Q: The target is an N-acetyltransferase domain-containing protein from Bacilli: MITAKRVEIPKELDDAFFVRQKVFVDEQDVPVHLEMDEYDQSAVHFVAYDDEMPIGAGRIREPEPGVAKVERVCILPQYRGKHLGNLMMETMESYAREASLTTVKLNAQSYAVPFYEKLSYQITSPEFMDAGIPHRAMEKNL

The starting minibinder is: RSFEERFKAMSAEEQLEVLRRMARSGEGPKRTRKLIAYLIERVKDPEIKDDAEELFFEVSSNR

Co-folded model of the target and the binder:
């Protein structure tokens, strides 16, 4: 059974970091010291499971009052193409609403912009390059 | 002949299914993203386009 939830105990945080390690560090070659950063200590973390197997992760920071900055959203390779991207986003937005945050912000790779637009995000910046990949800032009012 | 030439000759539905398998392998995510972008730019079926756009997000992640 596939579920997604806010991390509430240390084991679940380890599980979220496991997924981030596999996707960002191992698959995408992000240096570990850049992937795991100082914001991990204060962020709200999320993890998805297939039964007890961790398969997805994400995090929310609050960089300013009322704002949920969505980052580190990832799905293990073997679970892709099963609409779990939607599940992660819905879970994180549900938390943001429950926490009375009013705005969700993220930086999207340009080819992923339509995915977020279908979730009612709007573009809020011109295109910019990050690590050679075009991106746009996007936000959604909850 | 080449994998890419064979891929481009497939139907959009066949292309999406190949890309799902590539995304699940975890190998060559940059090449996988380029091929997903190729499909997104050319597909007319809105359901296939929506699925490809979500797949692009899942392969790219949002760091």
């Amino acid at each position: 059974m596939i579920t997604a939830k806010r991390v509430e105990i240390p084991k679940e945080l380890d599980d979220a970091f496991f997924v981030r390690q596999k996707v960002f560090v191992d698959e995408q070659d992000v240096p570990v010291h850049l992937e795991m950063d100082e914001y991990d200590q204060s962020a709200v973390h999320f993890v998805a499971y297939d039964d007890e197997m961790p398969i997805g992760a994400g995090r929310i920071r609050e960089p300013e009052p009322g704002v949920a900055k969505v980052e580190r959203v990832c799905i293990l390779p073997q679970y892709r193409g099963k609409h779990l991207g939607n599940l992660m986003m819905e879970t994180m937005e549900s938390y943001a609403r429950e926490a009375s945050l009013t705005t969700v912000k993220l930086n999207a790779q340009s080819y992923a912009v339509p995915f977020y637009e279908k979730l009612s995000y709007q573009i809020t910046s011109p295109e910019f390059m990050d690590a050679g990949i075009p991106h746009r800032a996007m936000e959604k009012n909850l | 002949r080449s994998f890419e030439e064979r891929f481009k000759a497939m139907s959009a539905e066949e292309q999406l299914e190949v890309l799902r398998r590539m995304a699940r392998s975890g190998e060559g995510p940059k090449r996988t993203r380029k091929l997903i972008a190729y499909l997104i730019e050319r597909v007319k079926d809105p359901e296939i386009k929506d699925d490809a756009e979500e797949l692009f997000f899942e392969v790219s992640s949002n760091r």

Where do they meet?

A: The binder's fourth helix lies against the target's Arg80 to Asn86 stretch and the helix running from Tyr111 to Lys118. Its tail reaches the target strand bearing Arg72 and Val73. Every structure and outcome here is computed, not measured. Each round is compared with the reference, the best design so far.

Q: Consider F56Y, where the binder's fourth-helix Phe56 rests on the target's Tyr111 and Ala112. Does it raise, lower or preserve binding?

A: It is predicted to preserve it, and the reference stays. Tyrosine keeps both contacts, probably because the ring is retained.

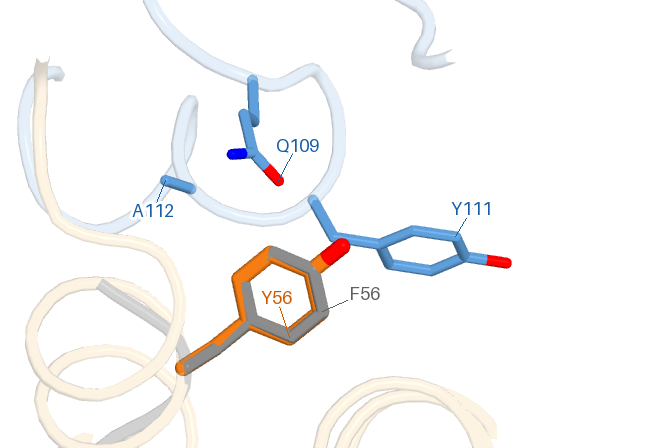
F56Y near the target's Gln109, Tyr111 and Ala112, with the old side chain gray, the new one orange and target residues blue. Each close-up shows one of several predicted models, with close polar atoms joined by dashes; some don't hold up in repeat predictions, and the text doesn't count them.

Q: Tell me if P29K/E53M/E58R compromises binding. The binder's Pro29, in helix three, touches the target's Glu27. In helix four, Glu53 pairs with the target's Lys118, and Glu58 hydrogen-bonds to its backbone at Gly81, Leu84 and Gly85.

A: Yes, predicted binding suffers badly, so the reference stands. No reliable pose emerges. Backbone NH groups welcome a carboxylate, making arginine at 58 a suspect, though it isn't tested alone.

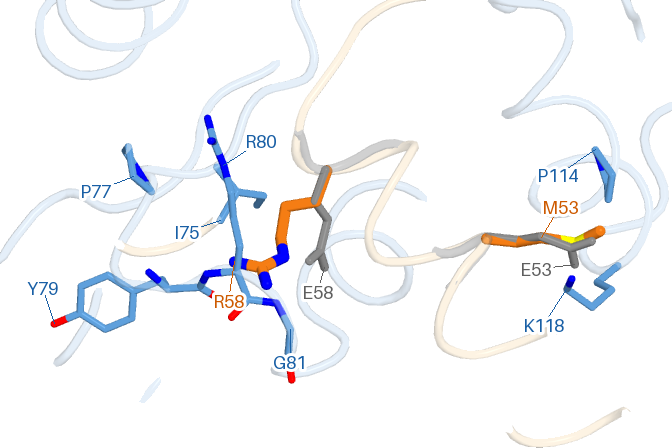
E58R and E53M laid onto the earlier pose, near the target's Arg80, Gly81, Pro114 and Lys118.

Q: Predict the outcome of A37R on complex formation. The binder's Ala37, in helix three, touches the target's Tyr111.

A: Complex formation is predicted to be favoured, and this becomes the reference. Arginine still meets Tyr111, and its long side chain may cover the ring better. Contacts elsewhere shift both ways, so the cause is uncertain.

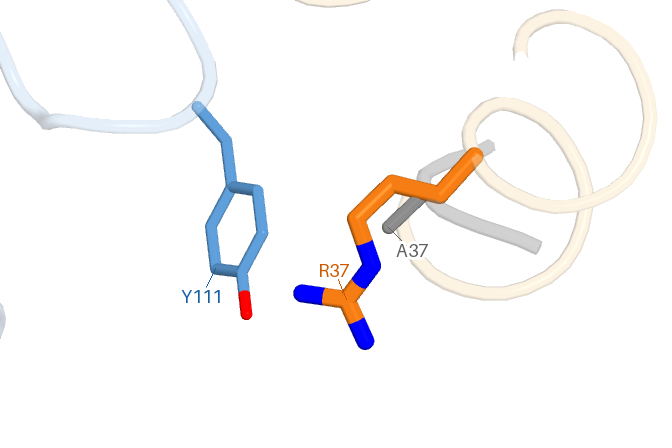
A37R beside the target's Tyr111.

Q: Consider I40Q/F57M. The binder's Ile40 has no steady contact, while Phe57 sits against the target's Val73, Gly85, Phe115 and Tyr116. Does binding rise, fall or hold?

A: It rises in the prediction, and both replacements carry forward. Gln40 only grazes the target's Tyr111. Met57 keeps all those contacts but Gly85, so flexible methionine seems to suit this hydrophobic pocket. Neither replacement can be credited separately.

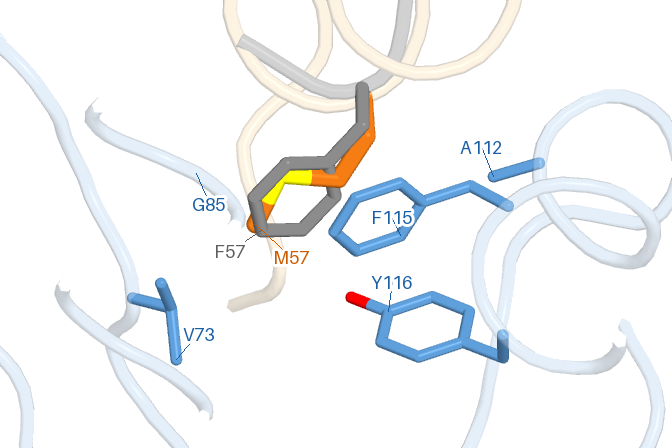
F57M among the target's Val73, Gly85, Phe115 and Tyr116.

Q: Tell me if D51S/E54Q/M57L compromises binding. In the binder's fourth helix, Asp51 brushes the target's His83, Glu54 hydrogen-bonds to His83, Asn86 and nearby backbone, and Met57 occupies the pocket.

A: Yes, modelled binding drops steeply, and the reference is unchanged. Ser51 still brushes His83, but Gln54 keeps only the His83 hydrogen bond and Leu57 loses the target's Val73. Lost charge and shorter reach could both matter.

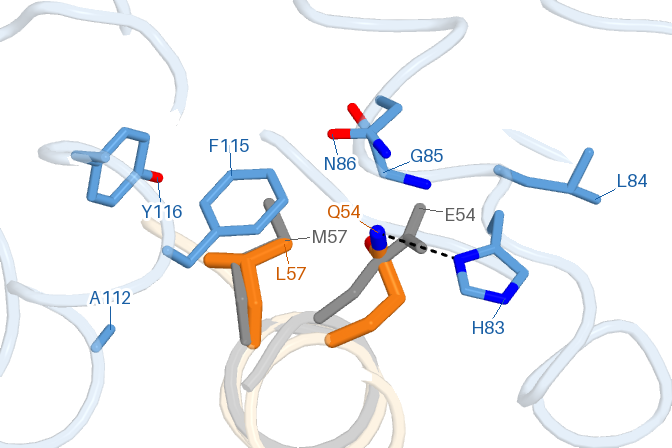
E54Q and M57L near the target's His83, Asn86, Phe115 and Tyr116.

Q: Predict the outcome of N62W/R63L in the binder's tail. Asn62 hydrogen-bonds to the target's Arg72, Val73, Asn107 and Tyr116. Arg63 lies on its Phe24 and Val30 and pairs with Glu35.

A: Complex formation is predicted to be strongly disfavoured, so neither is kept. Trp62 takes over the surface Arg63 occupied, and Leu63 moves to the target's Asn107 and His135. The rearrangement loses the salt bridge and Asn62's hydrogen bonds, which likely explains the cost.

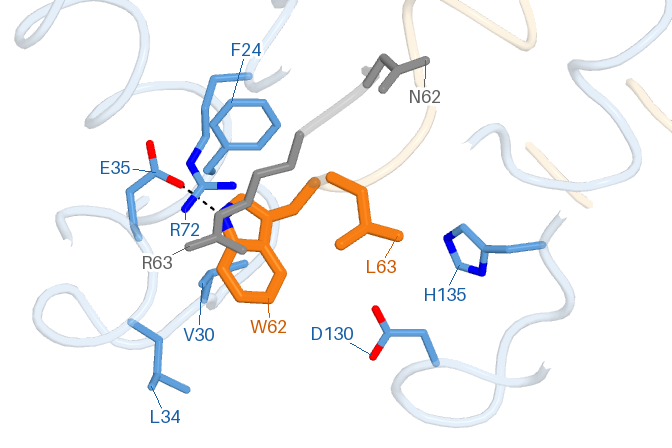
N62W and R63L, with the old binder laid onto the new pose, near the target's Phe24, Glu35, Arg72 and His135.

Q: Consider E54D/S60A/S61G. The binder's Glu54 bonds to the target's His83 and Asn86, Ser60's backbone bonds to Gln28, and Ser61 touches Phe24, Cys74 and Gln28. Is binding raised, lowered or preserved?

A: Raised, by prediction, making this the reference. Asp54 gives up bonds to the target's backbone but keeps His83 and Asn86 and adds a salt bridge to Lys118. Ala60 retains its backbone bond, and Gly61 makes little contact. The new charge pair may help, as may glycine's flexibility.

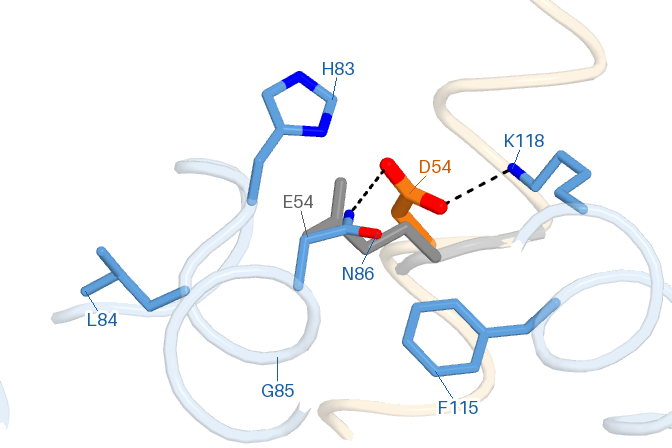
E54D near the target's His83, Asn86, Phe115 and Lys118.

Q: Tell me if R31L/R42N/F56Y compromises binding. The binder's Arg31 and Arg42, in helix three, have no lasting target contacts, and Phe56 rests on the target's Tyr111 and Ala112.

A: No, predicted binding is intact, and the reference stays. Leu31 and Asn42 remain off the interface. Tyr56 adds a hydrogen bond to the target's Gln109 without evident benefit.

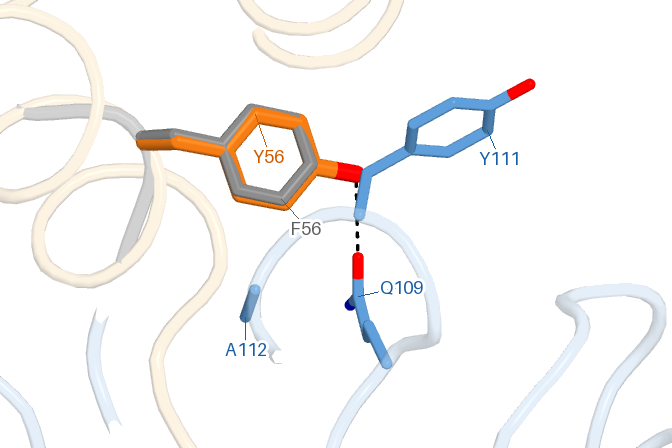
F56Y beside the target's Gln109, Tyr111 and Ala112.

Q: Predict the outcome of G26K/V59Q. The binder's loop residue Gly26 skims the target's Glu27 and Pro77, and Val59's backbone bonds to its Gln28.

A: Complex formation is predicted to be disfavoured, and the pair is dropped. Lys26 gains no salt bridge, Gln59 loses the backbone bond, and the binder's Pro29 leaves the target's Glu27. Either replacement might unsettle this edge of the interface.

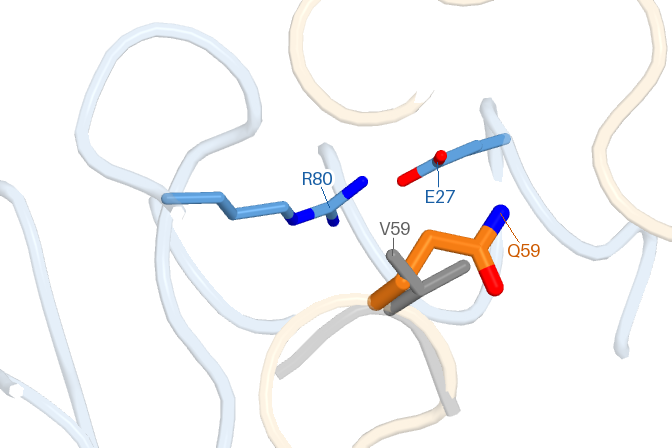
V59Q near the target's Glu27 and Arg80.

Q: Consider F56S/E58V/A60V. The binder's Phe56 rests on the target's Tyr111 and Ala112, Glu58 bonds to its backbone from Gly81 to Gly85, and Ala60 bonds to Gln28. Does binding rise, fall or hold?

A: It falls sharply in the model, so the reference remains. Ser56 hardly reaches the target. Val58 touches the target's Ile75 and Arg80 but cannot accept side-chain hydrogen bonds, while Val60 adds packing on Gln28 and Gln109. Losing the ring and the carboxylate probably outweighs that packing.

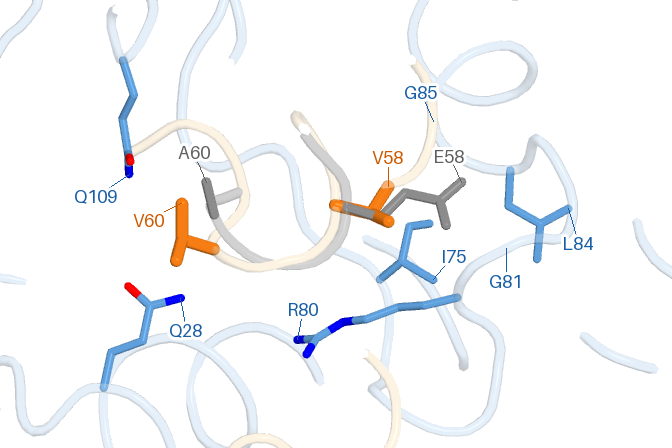
E58V and A60V near the target's Gln28, Ile75, Arg80, Gly85 and Gln109.

Q: Tell me if G61F compromises binding. Gly61, in the binder's tail, lightly touches the target's Phe24, Gln28 and Val73.

A: Yes, predicted binding is severely compromised, and glycine stays. Phe61 packs against the target's Val23, Phe24 and Gln28, so contacts alone don't explain the loss. Since serine and glycine both fit here, a bulky ring may strain the tail.

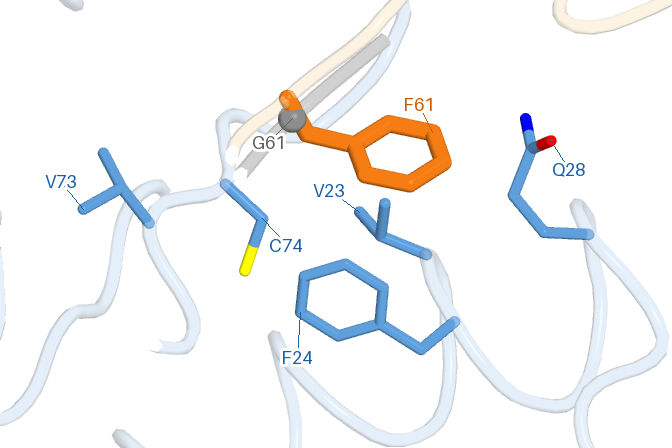
G61F among the target's Val23, Phe24, Gln28, Val73 and Cys74.

Q: Predict the outcome of F56Y alone on this reference, where the binder's Phe56 still meets the target's Tyr111 and Ala112.

A: It is predicted to leave complex formation essentially unaffected, and isn't adopted. The hydroxyl again bonds to the target's Gln109, perhaps only repaying the cost of shedding water.

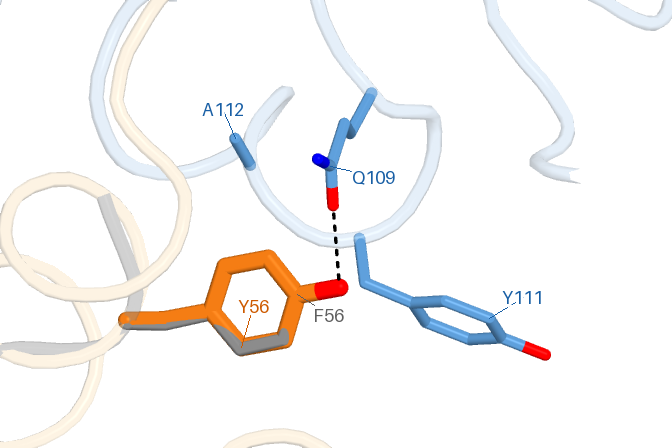
F56Y with the target's Gln109, Tyr111 and Ala112.

Q: Consider R24Q. The binder's Arg24, in helix two, lies on the target's Pro77 and Gln78, bonds to Arg80's backbone and sits near the positive Lys82. Is binding raised, lowered or preserved?

A: Preserved, as modelled, leaving the reference in place. Glutamine keeps the packing and the hydrogen bond, so neither the charge nor its possible repulsion appears to matter much.

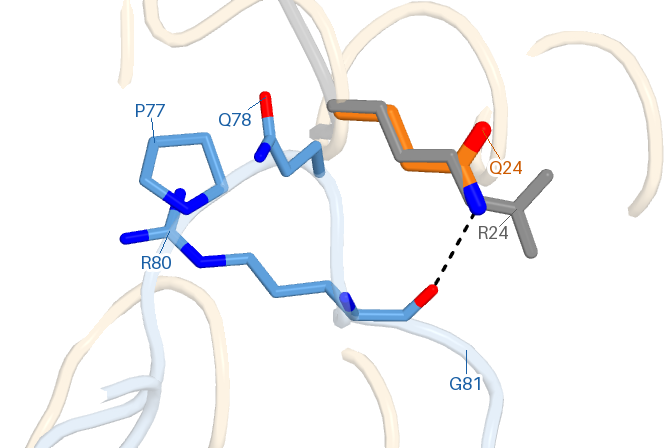
R24Q near the target's Pro77, Gln78 and Arg80.

Q: Tell me if P29T/M57F compromises binding. The binder's Pro29 touches the target's Glu27, and Met57 contacts its Val73, Phe115 and Tyr116.

A: No, computed binding holds, with no change of reference. Thr29 hydrogen-bonds to Glu27, and Phe57 also reaches the target's Gly85 and Met89. The pocket seems to accept either residue, which cautions against crediting methionine for the earlier gain.

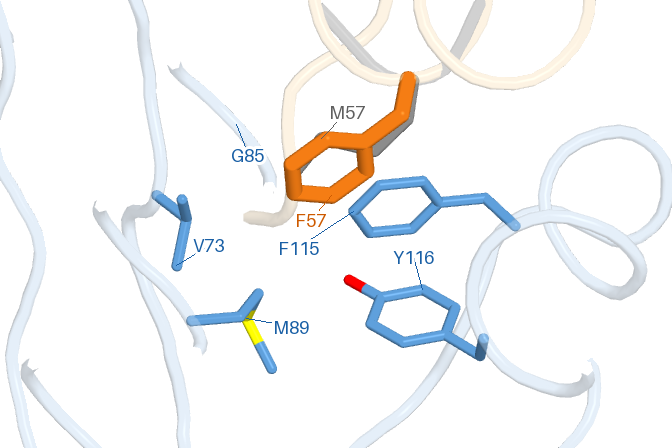
M57F among the target's Val73, Met89, Phe115 and Tyr116.

Q: Predict the outcome of S25K/E53L/E58N. The binder's Ser25, in helix two, makes no steady contact. Glu53 pairs with the target's Lys118, and Glu58 bonds to the backbone from Gly81 to Gly85.

A: Complex formation is predicted to be heavily disfavoured, and the reference stands. There is no dependable pose to inspect. Shorter, neutral asparagine may fail to satisfy that backbone, though the other replacements could contribute.

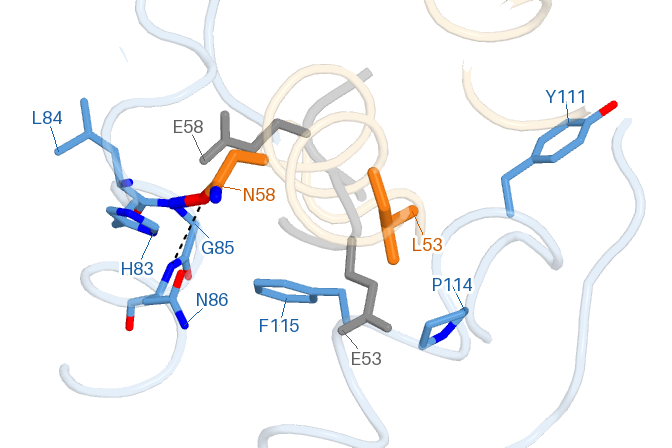
E58N and E53L near the target's His83, Gly85, Pro114 and Phe115.

Q: Consider P29R/E53R/L55M. The binder's Pro29 touches the target's Glu27, Glu53 meets Pro114 and Lys118, and Leu55 leans on Arg80. Does binding rise, fall or hold?

A: It is expected to fall, so none is kept. Arg29 touches the target's Glu27 and Gln28, and Met55 slips off Arg80. Arg53 puts positive charge beside Lys118, which loses contacts with the binder's Asp50 and Asp54. Repulsion is a plausible contributor.

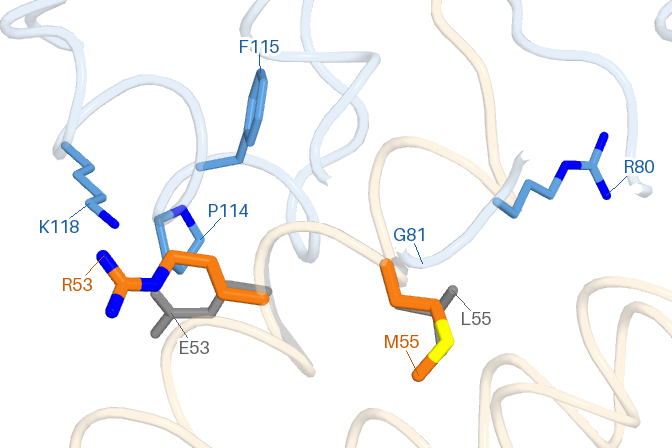
E53R and L55M near the target's Arg80, Gly81, Pro114 and Lys118.

Q: Tell me if E53W/F56Y compromises binding. The binder's Glu53 forms a salt bridge with the target's Lys118, and Phe56 rests on its Tyr111 and Ala112.

A: No, predicted binding is about the same, and the reference stays. Trp53 packs on the target's Pro114 and Lys118, and Tyr56 bonds to Gln109. That salt bridge looks dispensable here, which points further toward position 58 in the rounds that replace both glutamates.

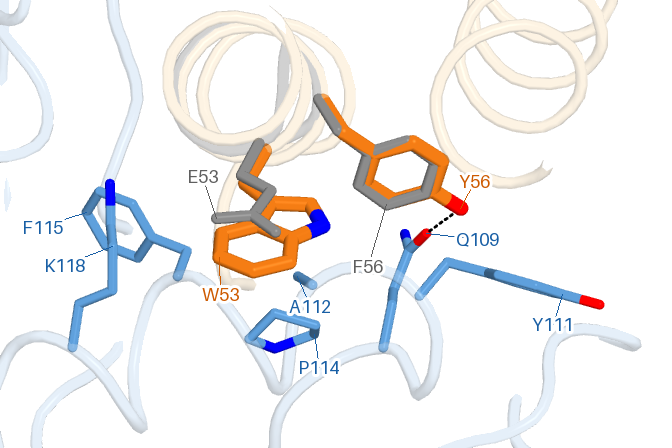
F56Y and E53W near the target's Gln109, Tyr111, Pro114 and Lys118.

Q: Predict the outcome of R24A/D54E. The binder's Arg24 contacts the target's Pro77, Gln78 and Arg80, while Asp54 engages His83, Asn86 and Lys118.

A: Complex formation is predicted to be disfavoured, and the reference is retained. Ala24 loses the hydrogen bond and most of the packing. Glu54 regains bonds to the target's backbone but gives up Lys118. Either loss could be responsible.

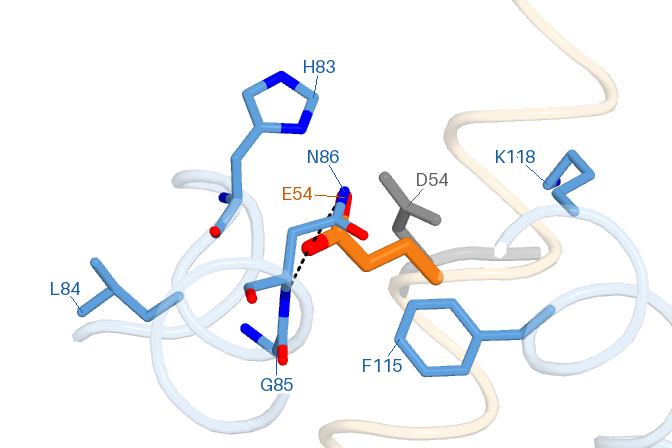
D54E near the target's His83, Gly85, Asn86 and Lys118.

Q: Consider S25G/D51W/F56L. The binder's Ser25 is off the interface, Asp51 hydrogen-bonds to the target's His83, and Phe56 rests on its Tyr111 and Ala112. Is binding raised, lowered or preserved?

A: Greatly lowered, in the prediction, so these are discarded. Trp51 trades its hydrogen bond for packing on the target's Gly81, Lys82 and His83, and Leu56 scarcely reaches Tyr111. Both changes may hurt, and Gly25, still without contacts, could loosen its helix.

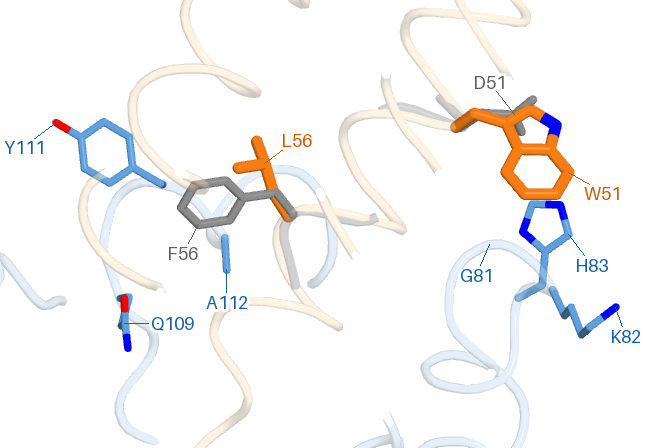
D51W and F56L near the target's Lys82, His83, Tyr111 and Ala112.

Q: Which design comes out best?

A: The one carrying A37R/I40Q/E54D/F57M/S60A/S61G, with a confidently modelled interface and far better predicted binding than the start: RSFEERFKAMSAEEQLEVLRRMARSGEGPKRTRKLIRYLQERVKDPEIKDDAEDLFMEVAGNR

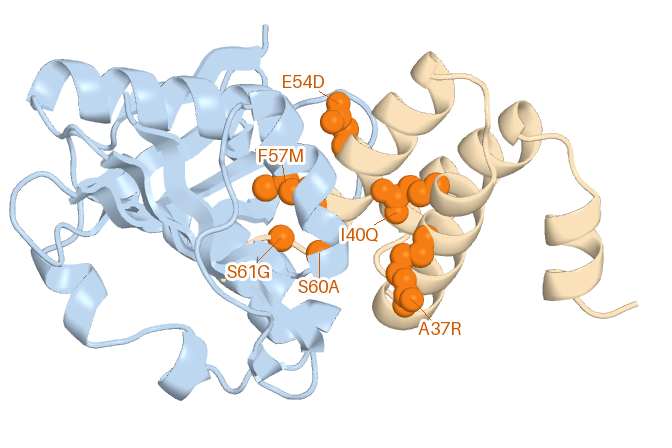
The final complex, with the target pale blue, the binder pale orange and side chains that differ from the start as orange spheres.

Q: What does this target want from a binder?

A: The predictions favour acidic side chains on the fourth helix: Glu58 against the target's Gly81 to Gly85 backbone, and Asp54 between its His83, Asn86 and Lys118. They favour an aromatic ring at binder position 56 and arginine at 37, both against the target's Tyr111, and methionine or phenylalanine at 57 in the pocket by Val73, Phe115 and Tyr116.

In the binder's tail, they favour a small residue at 61, followed by Asn62 and Arg63 bonding along the target's strand. Position 24 accepts arginine or glutamine, and 53 glutamate or tryptophan.

They argue against bulk at 61, positive charge beside the target's Lys118, and losing the acids at 54 and 58 or the ring at 56. Only the first warning rests on a single replacement; the others are inferred from combinations.